Variants of a minibinder against PTS lactose/cellobiose transporter subunit IIA

The target was the PTS lactose/cellobiose transporter subunit IIA from Holdemania.

Target sequence: MKYTNEDLNQVAMQIILHAGNGRTILNSIFEKLDENPEHFLKEAKKEITEAHKLQTGVLQTTINDDNFHPTLLFSHAQDTLMSIYSEYHTTVNLLKLKRFLQDQPHE

Starting binder sequence: SLEEIIRELRRLAQRFIELEKGPGMSSDDARRAADELDRIARSAKDSDVRDALRSLAQMRRRSVAGDGVPLNPSDVIRFIDAIIDAAEEVAQ

Predicted starting complex, target first:
Amino acid sequence: MKYTNEDLNQVAMQIILHAGNGRTILNSIFEKLDENPEHFLKEAKKEITEAHKLQTGVLQTTINDDNFHPTLLFSHAQDTLMSIYSEYHTTVNLLKLKRFLQDQPHE
Amino acid sequence: SLEEIIRELRRLAQRFIELEKGPGMSSDDARRAADELDRIARSAKDSDVRDALRSLAQMRRRSVAGDGVPLNPSDVIRFIDAIIDAAEEVAQ
Repeated sequence: MKYTNEDLNQVAMQIILHAGNGRTILNSIFEKLDENPEHFLKEAKKEITEAHKLQTGVLQTTINDDNFHPTLLFSHAQDTLMSIYSEYHTTVNLLKLKRFLQDQPHE
Repeated sequence: SLEEIIRELRRLAQRFIELEKGPGMSSDDARRAADELDRIARSAKDSDVRDALRSLAQMRRRSVAGDGVPLNPSDVIRFIDAIIDAAEEVAQ
């Protein structure tokens, strides 16, 4: 089974949608620093996971297709997803730093 | 030209920004946006840019018809920005 360029672009847009939703949720953590971030991390991870599943589904379907060539939009969507994965891990590390600073002596 | 395509896409994105400030996007507004995306796509020389714009127009039409993922104006703006970014990479 072959992906048409239209199929790849539709998947790419779904990846961008889910990755963008994840980014919006991650950003809300920094708007609500006095709230427990665990719910926001969990919801952001769900969106990022959906985007990753879509990317993996294309890769698994095309693994034996020597003629497979990603569209420009699909390649851009992959780059966007990787950026948002990095933002997720950075957010986790920033929250660890915030917790460390709050646990310093005299606080 | 590619610069003209990007300019038209930015104008269209600005219209969606204005629609977010108002009472919301009507079905007629959404249909006109999809038609505008197809018009812009027909003037694109790069086949990847043209195909991306057609795909967005189709996704927009499906959303209006209730036949796909619901899209708000912010989602469409996000997709337009992604296409502009990709188009600028081609222009290098």

No measurements lie behind the structures or binding outcomes described here; all are computed predictions.

Variant 1. A52Y replaced the binder's Ala52, which lay on helix 3 against target Leu73. The resulting complex was predicted to be looser than that of the starting binder, which remained the working design. The variant could not be placed reliably on the target, perhaps because a site fitted to a methyl group had no room for an aromatic ring.

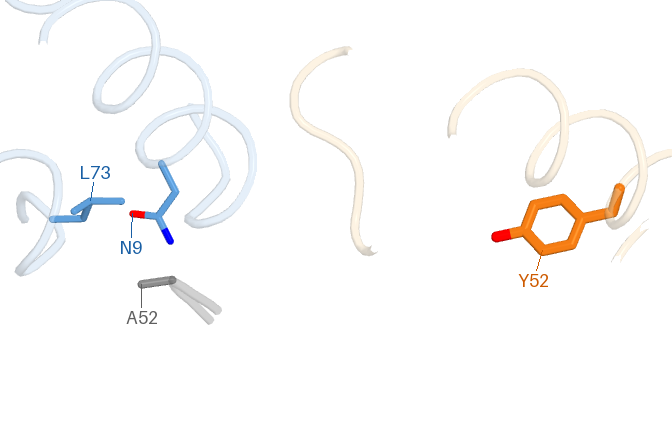
A52Y, overlaid on the earlier design's pose, with the old side chain in gray, the new one in orange, and target Asn9 and Leu73 in blue. Each close-up shows one of several predicted models, with close polar atoms joined by dashes; the discussion ignores those that don't recur across predictions.

Variant 2. S55E/F79Y changed Ser55 on helix 3, hydrogen-bonded to target Glu6 and Asn9, and Phe79 on helix 4, packed against target Met13, Ile16 and Leu17. The predicted change in binding was a decrease, and both mutations were dropped. No dependable model of the complex emerged. A carboxylate near target Glu6 or a hydroxyl in a hydrophobic patch could each have been responsible.

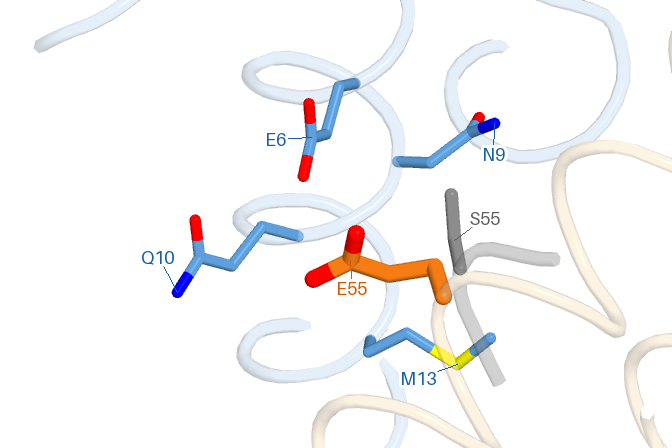
S55E with target Glu6, Asn9, Gln10 and Met13.

Variant 3. D51Y/A87I changed Asp51 on helix 3, which grazed target Asn9, and Ala87 on helix 4, which had no lasting contact. Predicted binding resembled that of the working design, which was kept. Tyr51 rested on target Asn5 and Ile87 brushed target Leu72, while binder Ser55 lost its hydrogen bond to target Glu6. Small gains and losses may have cancelled.

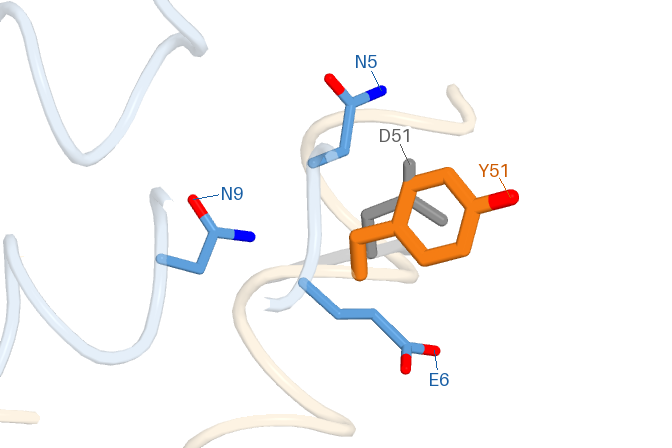
D51Y with target Asn5, Glu6 and Asn9.

Variant 4. A82S added a hydroxyl to Ala82, which sat on helix 4 against target Ile16. The modelled complex was about as tight as before, and the mutation was not retained. Ser82 kept that contact, and its backbone hydrogen-bonded to target His76. Serine was probably small enough to fit much as alanine had.

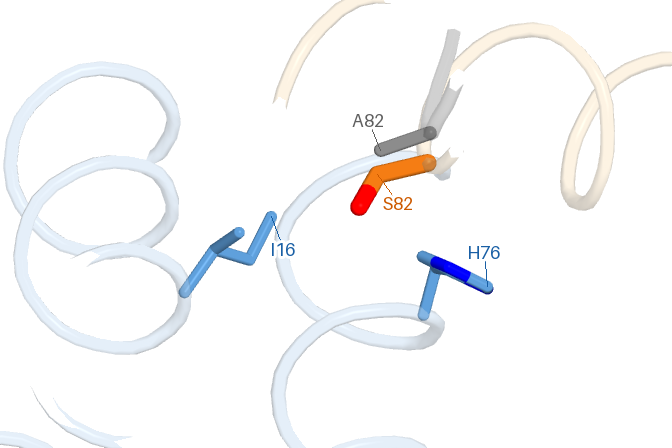
A82S with target Ile16 and His76.

Variant 5. S55D/D75N replaced Ser55, the hydrogen-bond partner of target Glu6 and Asn9, and Asp75, which lay on helix 4 against target Leu17. Computed binding decreased, and the working design stood. The variant had no trustworthy placement on the target. As in variant 2, an acidic side chain may have been repelled by target Glu6, although neither variant isolated that change.

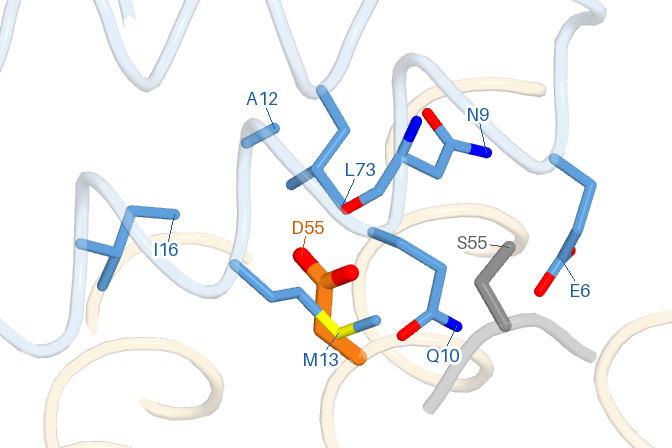
S55D, overlaid on the earlier design's pose, with target residues including Glu6, Asn9, Gln10 and Met13.

Variant 6. L56E replaced Leu56, which packed from helix 3 against target Met13. Predicted binding trailed that of the working design, so leucine stayed. The arrangement of the complex became uncertain. Burying a charge against methionine would probably have stripped it of water without offering a polar partner in return.

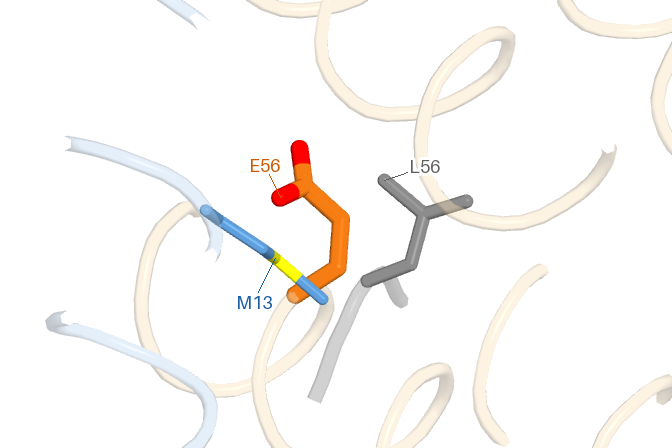
L56E with target Met13.

Variant 7. S63A removed the hydroxyl of Ser63, a helix 3 residue with no persistent target contact. The complex was predicted to be about as tight as that of the working design, which was kept. Ala63 also stayed clear of the target, which probably explained the lack of effect.

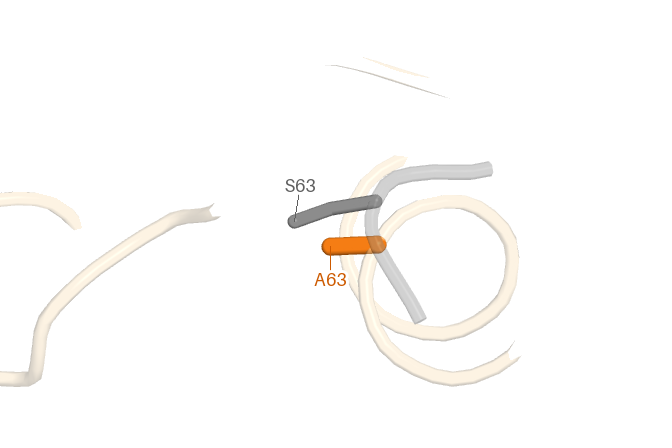
S63A, with no target residue near enough to be drawn.

Variant 8. A86I enlarged Ala86, which met target Leu72 from helix 4. The predicted change in binding was a large increase, and this variant became the working design. Ile86 reached both Leu72 and Leu73 of the target, probably filling hydrophobic space that alanine had left open. Elsewhere, binder Asp48 gained a hydrogen bond to the backbone of target Leu72, binder Gln58 gained one to target Gln10, and binder Val69 met target Leu17. Binder Ser55 lost its hydrogen bonds to target Glu6 and Asn9, and binder Arg78 lost its packing against target Ile16.

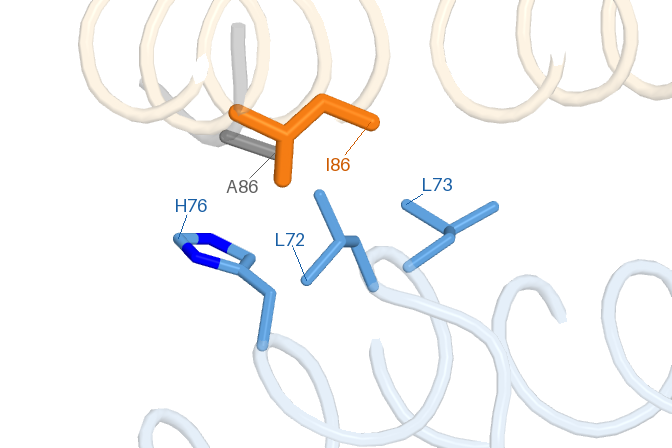
A86I with target Leu72, Leu73 and His76.

Variant 9. R78F replaced Arg78 on helix 4, which lay against target Gly20 and hydrogen-bonded to its backbone and to target Thr24. Predicted binding fell far behind that of the working design, so arginine stayed. Phe78 packed against target Ile16, Gly20 and Thr80, but this apparently could not make up for the hydrogen bonds of the guanidinium group.

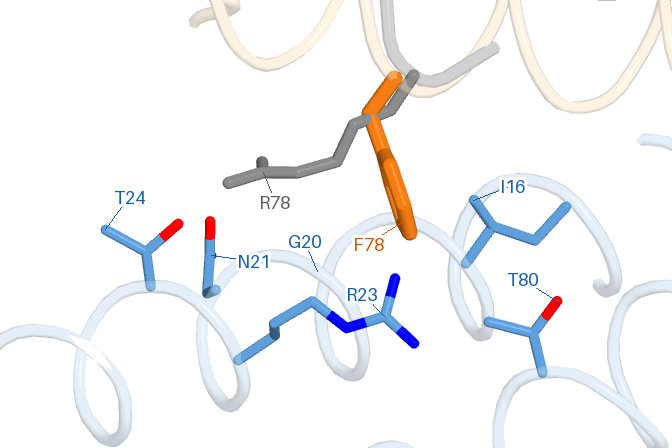
R78F with target residues including Ile16, Gly20, Thr24 and Thr80.

Variant 10. L56I exchanged Leu56, the helix 3 contact with target Met13, for its isomer. The complex was predicted to be much looser, and the mutation was rejected. Ile56 still touched target Met13, and binder Arg78 gained a hydrogen bond to target Asn21, but those from binder Asp48 and Gln58 to target Leu72 and Gln10 disappeared. Branching closer to the backbone may have shifted how helix 3 sat on the target.

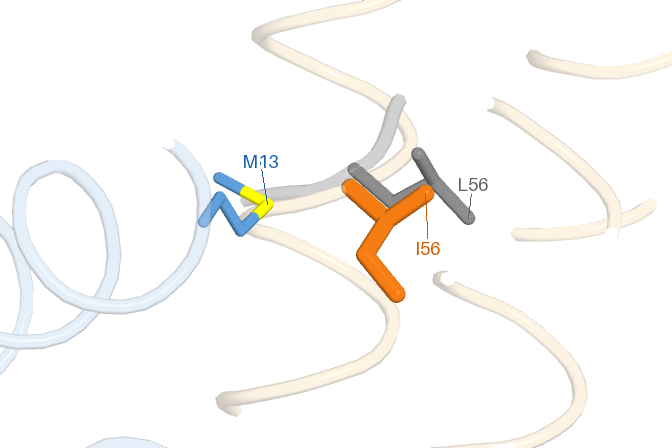
L56I with target Met13.

Variant 11. V69Y/A82E changed the loop residue Val69, which rested on target Leu17, and Ala82 on helix 4, which now only grazed target Ile16, Leu73 and His76. Computed binding decreased, and neither mutation was kept. Tyr69 retained the Leu17 contact and hydrogen-bonded to target Asn21, while Glu82 packed against target Ile16 and hydrogen-bonded to target Thr80. Binder Arg78 and Glu89 also gained contacts. These additions did not explain the loss, though burying polar groups may have carried a cost.

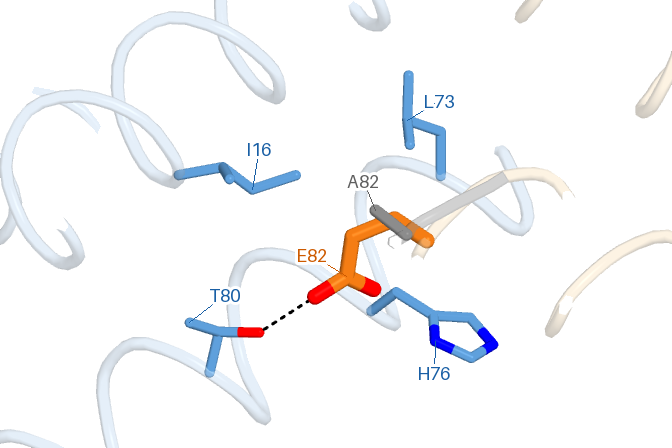
A82E with target Ile16, Leu73, His76 and Thr80.

Variant 12. Q58R/R60L changed two helix 3 residues: Gln58, hydrogen-bonded to target Glu6 and Gln10, and Arg60, which had no stable contact. Predicted binding surpassed that of the working design, and both mutations were carried forward. Arg58 packed against target Glu6 and formed a salt bridge with it, binder Ser55 regained its hydrogen bond to the same glutamate, and Leu60 stayed off the target. The charge pairing was chemically reasonable, but the gain could not be assigned to either mutation alone.

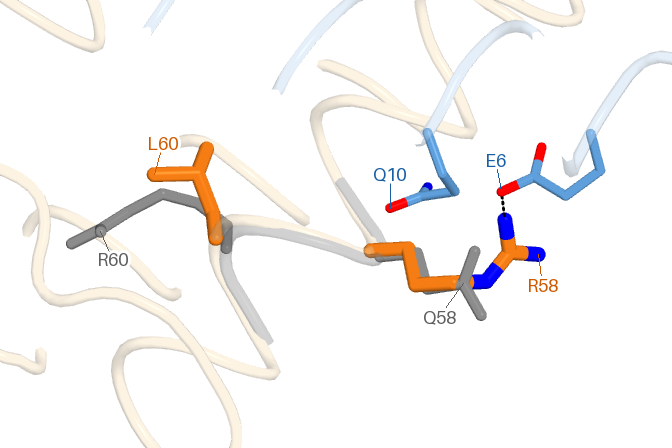
Q58R/R60L with target Glu6 and Gln10.

Variant 13. F79L replaced the helix 4 ring that packed against target Met13, Ile16 and Leu17. The complex was predicted to be tighter, and the mutation joined the working design. Leu79 touched the same residues, binder Ser55 recovered its packing and hydrogen bond with target Asn9, and binder Val69 moved from target Leu17 to Gln14. The smaller aliphatic side chain may have let the helices settle together more closely.

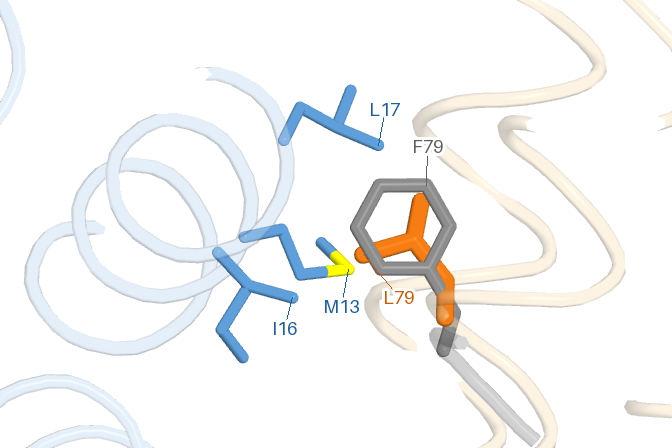
F79L with target Met13, Ile16 and Leu17.

Variant 14. E89D shortened Glu89, which brushed target Leu72 from the end of helix 4. There was essentially no change in predicted binding, and glutamate stayed. Asp89 made no lasting contact, suggesting that the original touch had contributed little.

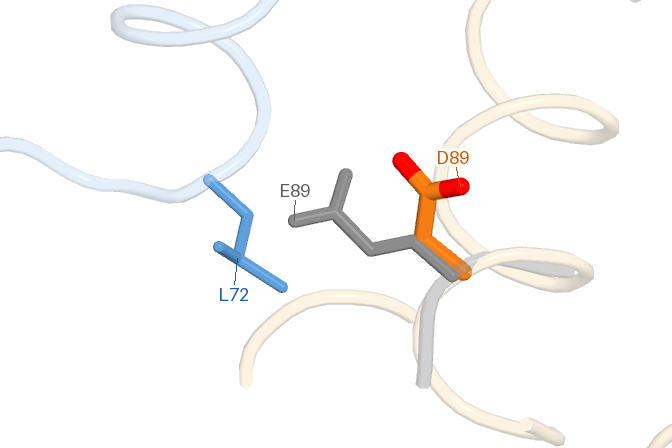
E89D with target Leu72.

Variant 15. D75R reversed the charge of Asp75, on helix 4 against target Leu17. Predicted binding resembled that of the working design, which was kept. Arg75 lay against the same leucine, and binder Ala82 regained its packing with target Ile16. The contact at position 75 apparently depended little on the sign of the charge.

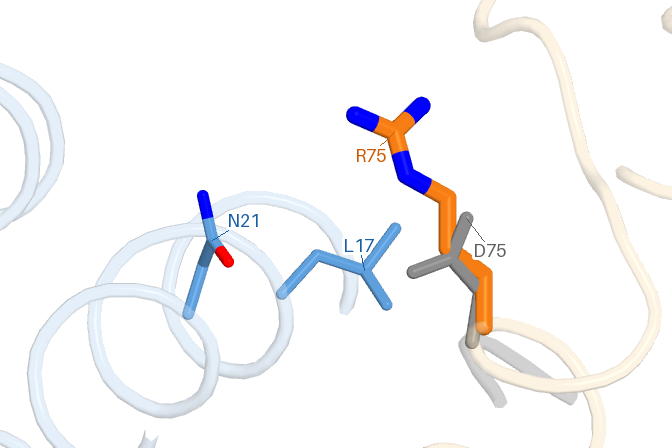
D75R with target Leu17 and Asn21.

Variant 16. R58H/V69L changed Arg58 on helix 3, salt-bridged to target Glu6, and Val69 in the loop, resting on target Gln14. The modelled complex was about as tight as before, and neither mutation was adopted. His58 only grazed target Glu6 and Gln10, and Leu69 just reached target Leu17. Both original contacts therefore seemed dispensable.

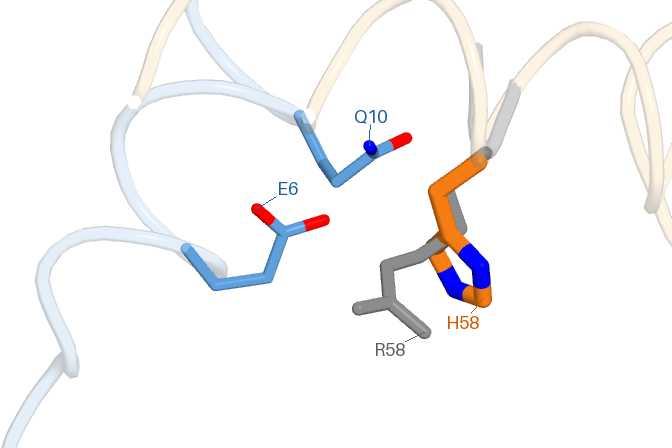
R58H with target Glu6 and Gln10.

Variant 17. R58E/S74P reversed the charge of Arg58, the partner of target Glu6, and replaced Ser74, which had no steady contact at the start of helix 4. Computed binding was about unchanged, and the working design stood. Glu58 only skimmed target Glu6 and Gln10, and Pro74 stayed clear. Binder Ala82 gained packing with target Ile16, while binder Ser55 lost packing with target Asn9. The salt bridge again appeared unnecessary, and proline was probably tolerated because a helix's first turn accommodates it well.

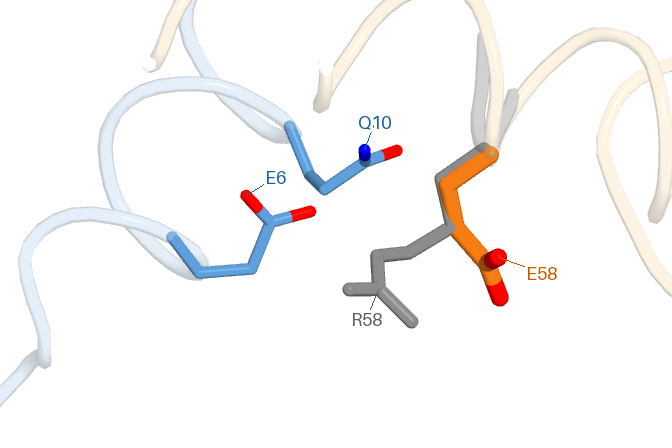
R58E with target Glu6 and Gln10.

Variant 18. L79G removed the helix 4 side chain that packed against target Met13, Ile16 and Leu17. Predicted binding trailed that of the working design, so leucine stayed. Gly79 scarcely reached target Met13 and Leu17, binder Ser55 rearranged its hydrogen bonds, and binder Val69 left target Gln14. Glycine probably opened a cavity and may also have destabilized the helix.

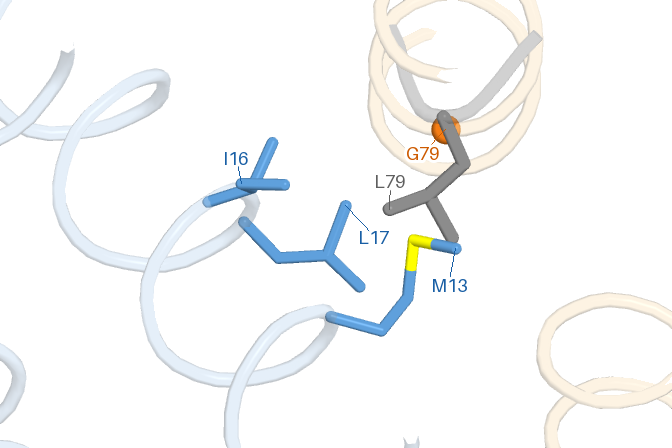
L79G with target Met13, Ile16 and Leu17.

The best design of the series was variant 13, carrying Q58R/R60L/F79L/A86I. It was predicted to bind far better than the starting binder, and its interface was modelled with confidence.

Final binder sequence: SLEEIIRELRRLAQRFIELEKGPGMSSDDARRAADELDRIARSAKDSDVRDALRSLARMLRRSVAGDGVPLNPSDVIRLIDAIIDIAEEVAQ

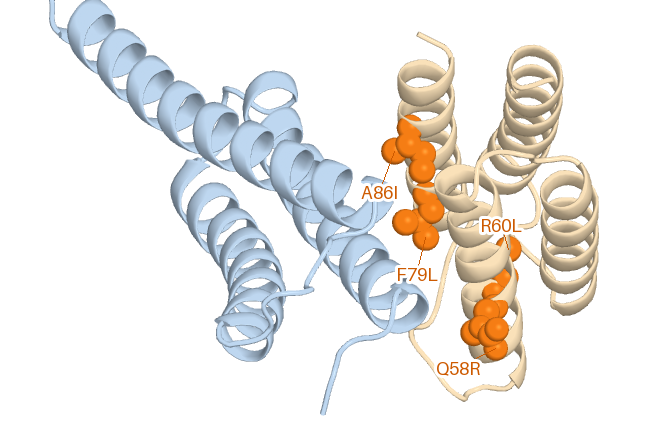
The final complex, with the target in pale blue, the binder in pale orange, and side chains that differ from the start as orange spheres.

The predictions favored a binder that covered two hydrophobic patches on the target with well-fitted aliphatic side chains. At target Met13, Ile16 and Leu17, binder position 79 did better with leucine than with phenylalanine or glycine, and position 56 did better with leucine than with isoleucine or glutamate. At target Leu72 and Leu73, binder position 86 strongly preferred isoleucine to alanine, whereas position 52 preferred alanine to tyrosine.

Around these patches, the predictions favored binder Arg78, hydrogen-bonded to target Gly20 and Thr24, and probably small, uncharged residues at binder positions 55 and 82. Binder Arg58 and Leu60 helped as a pair, although position 58 accepted other residues, as did 63, 75 and 89. The changes to avoid were aromatic rings at 52 and 78, a negative charge or β-branching at 56, loss of the side chain at 79 and, less certainly, acidic residues at 55 and 82.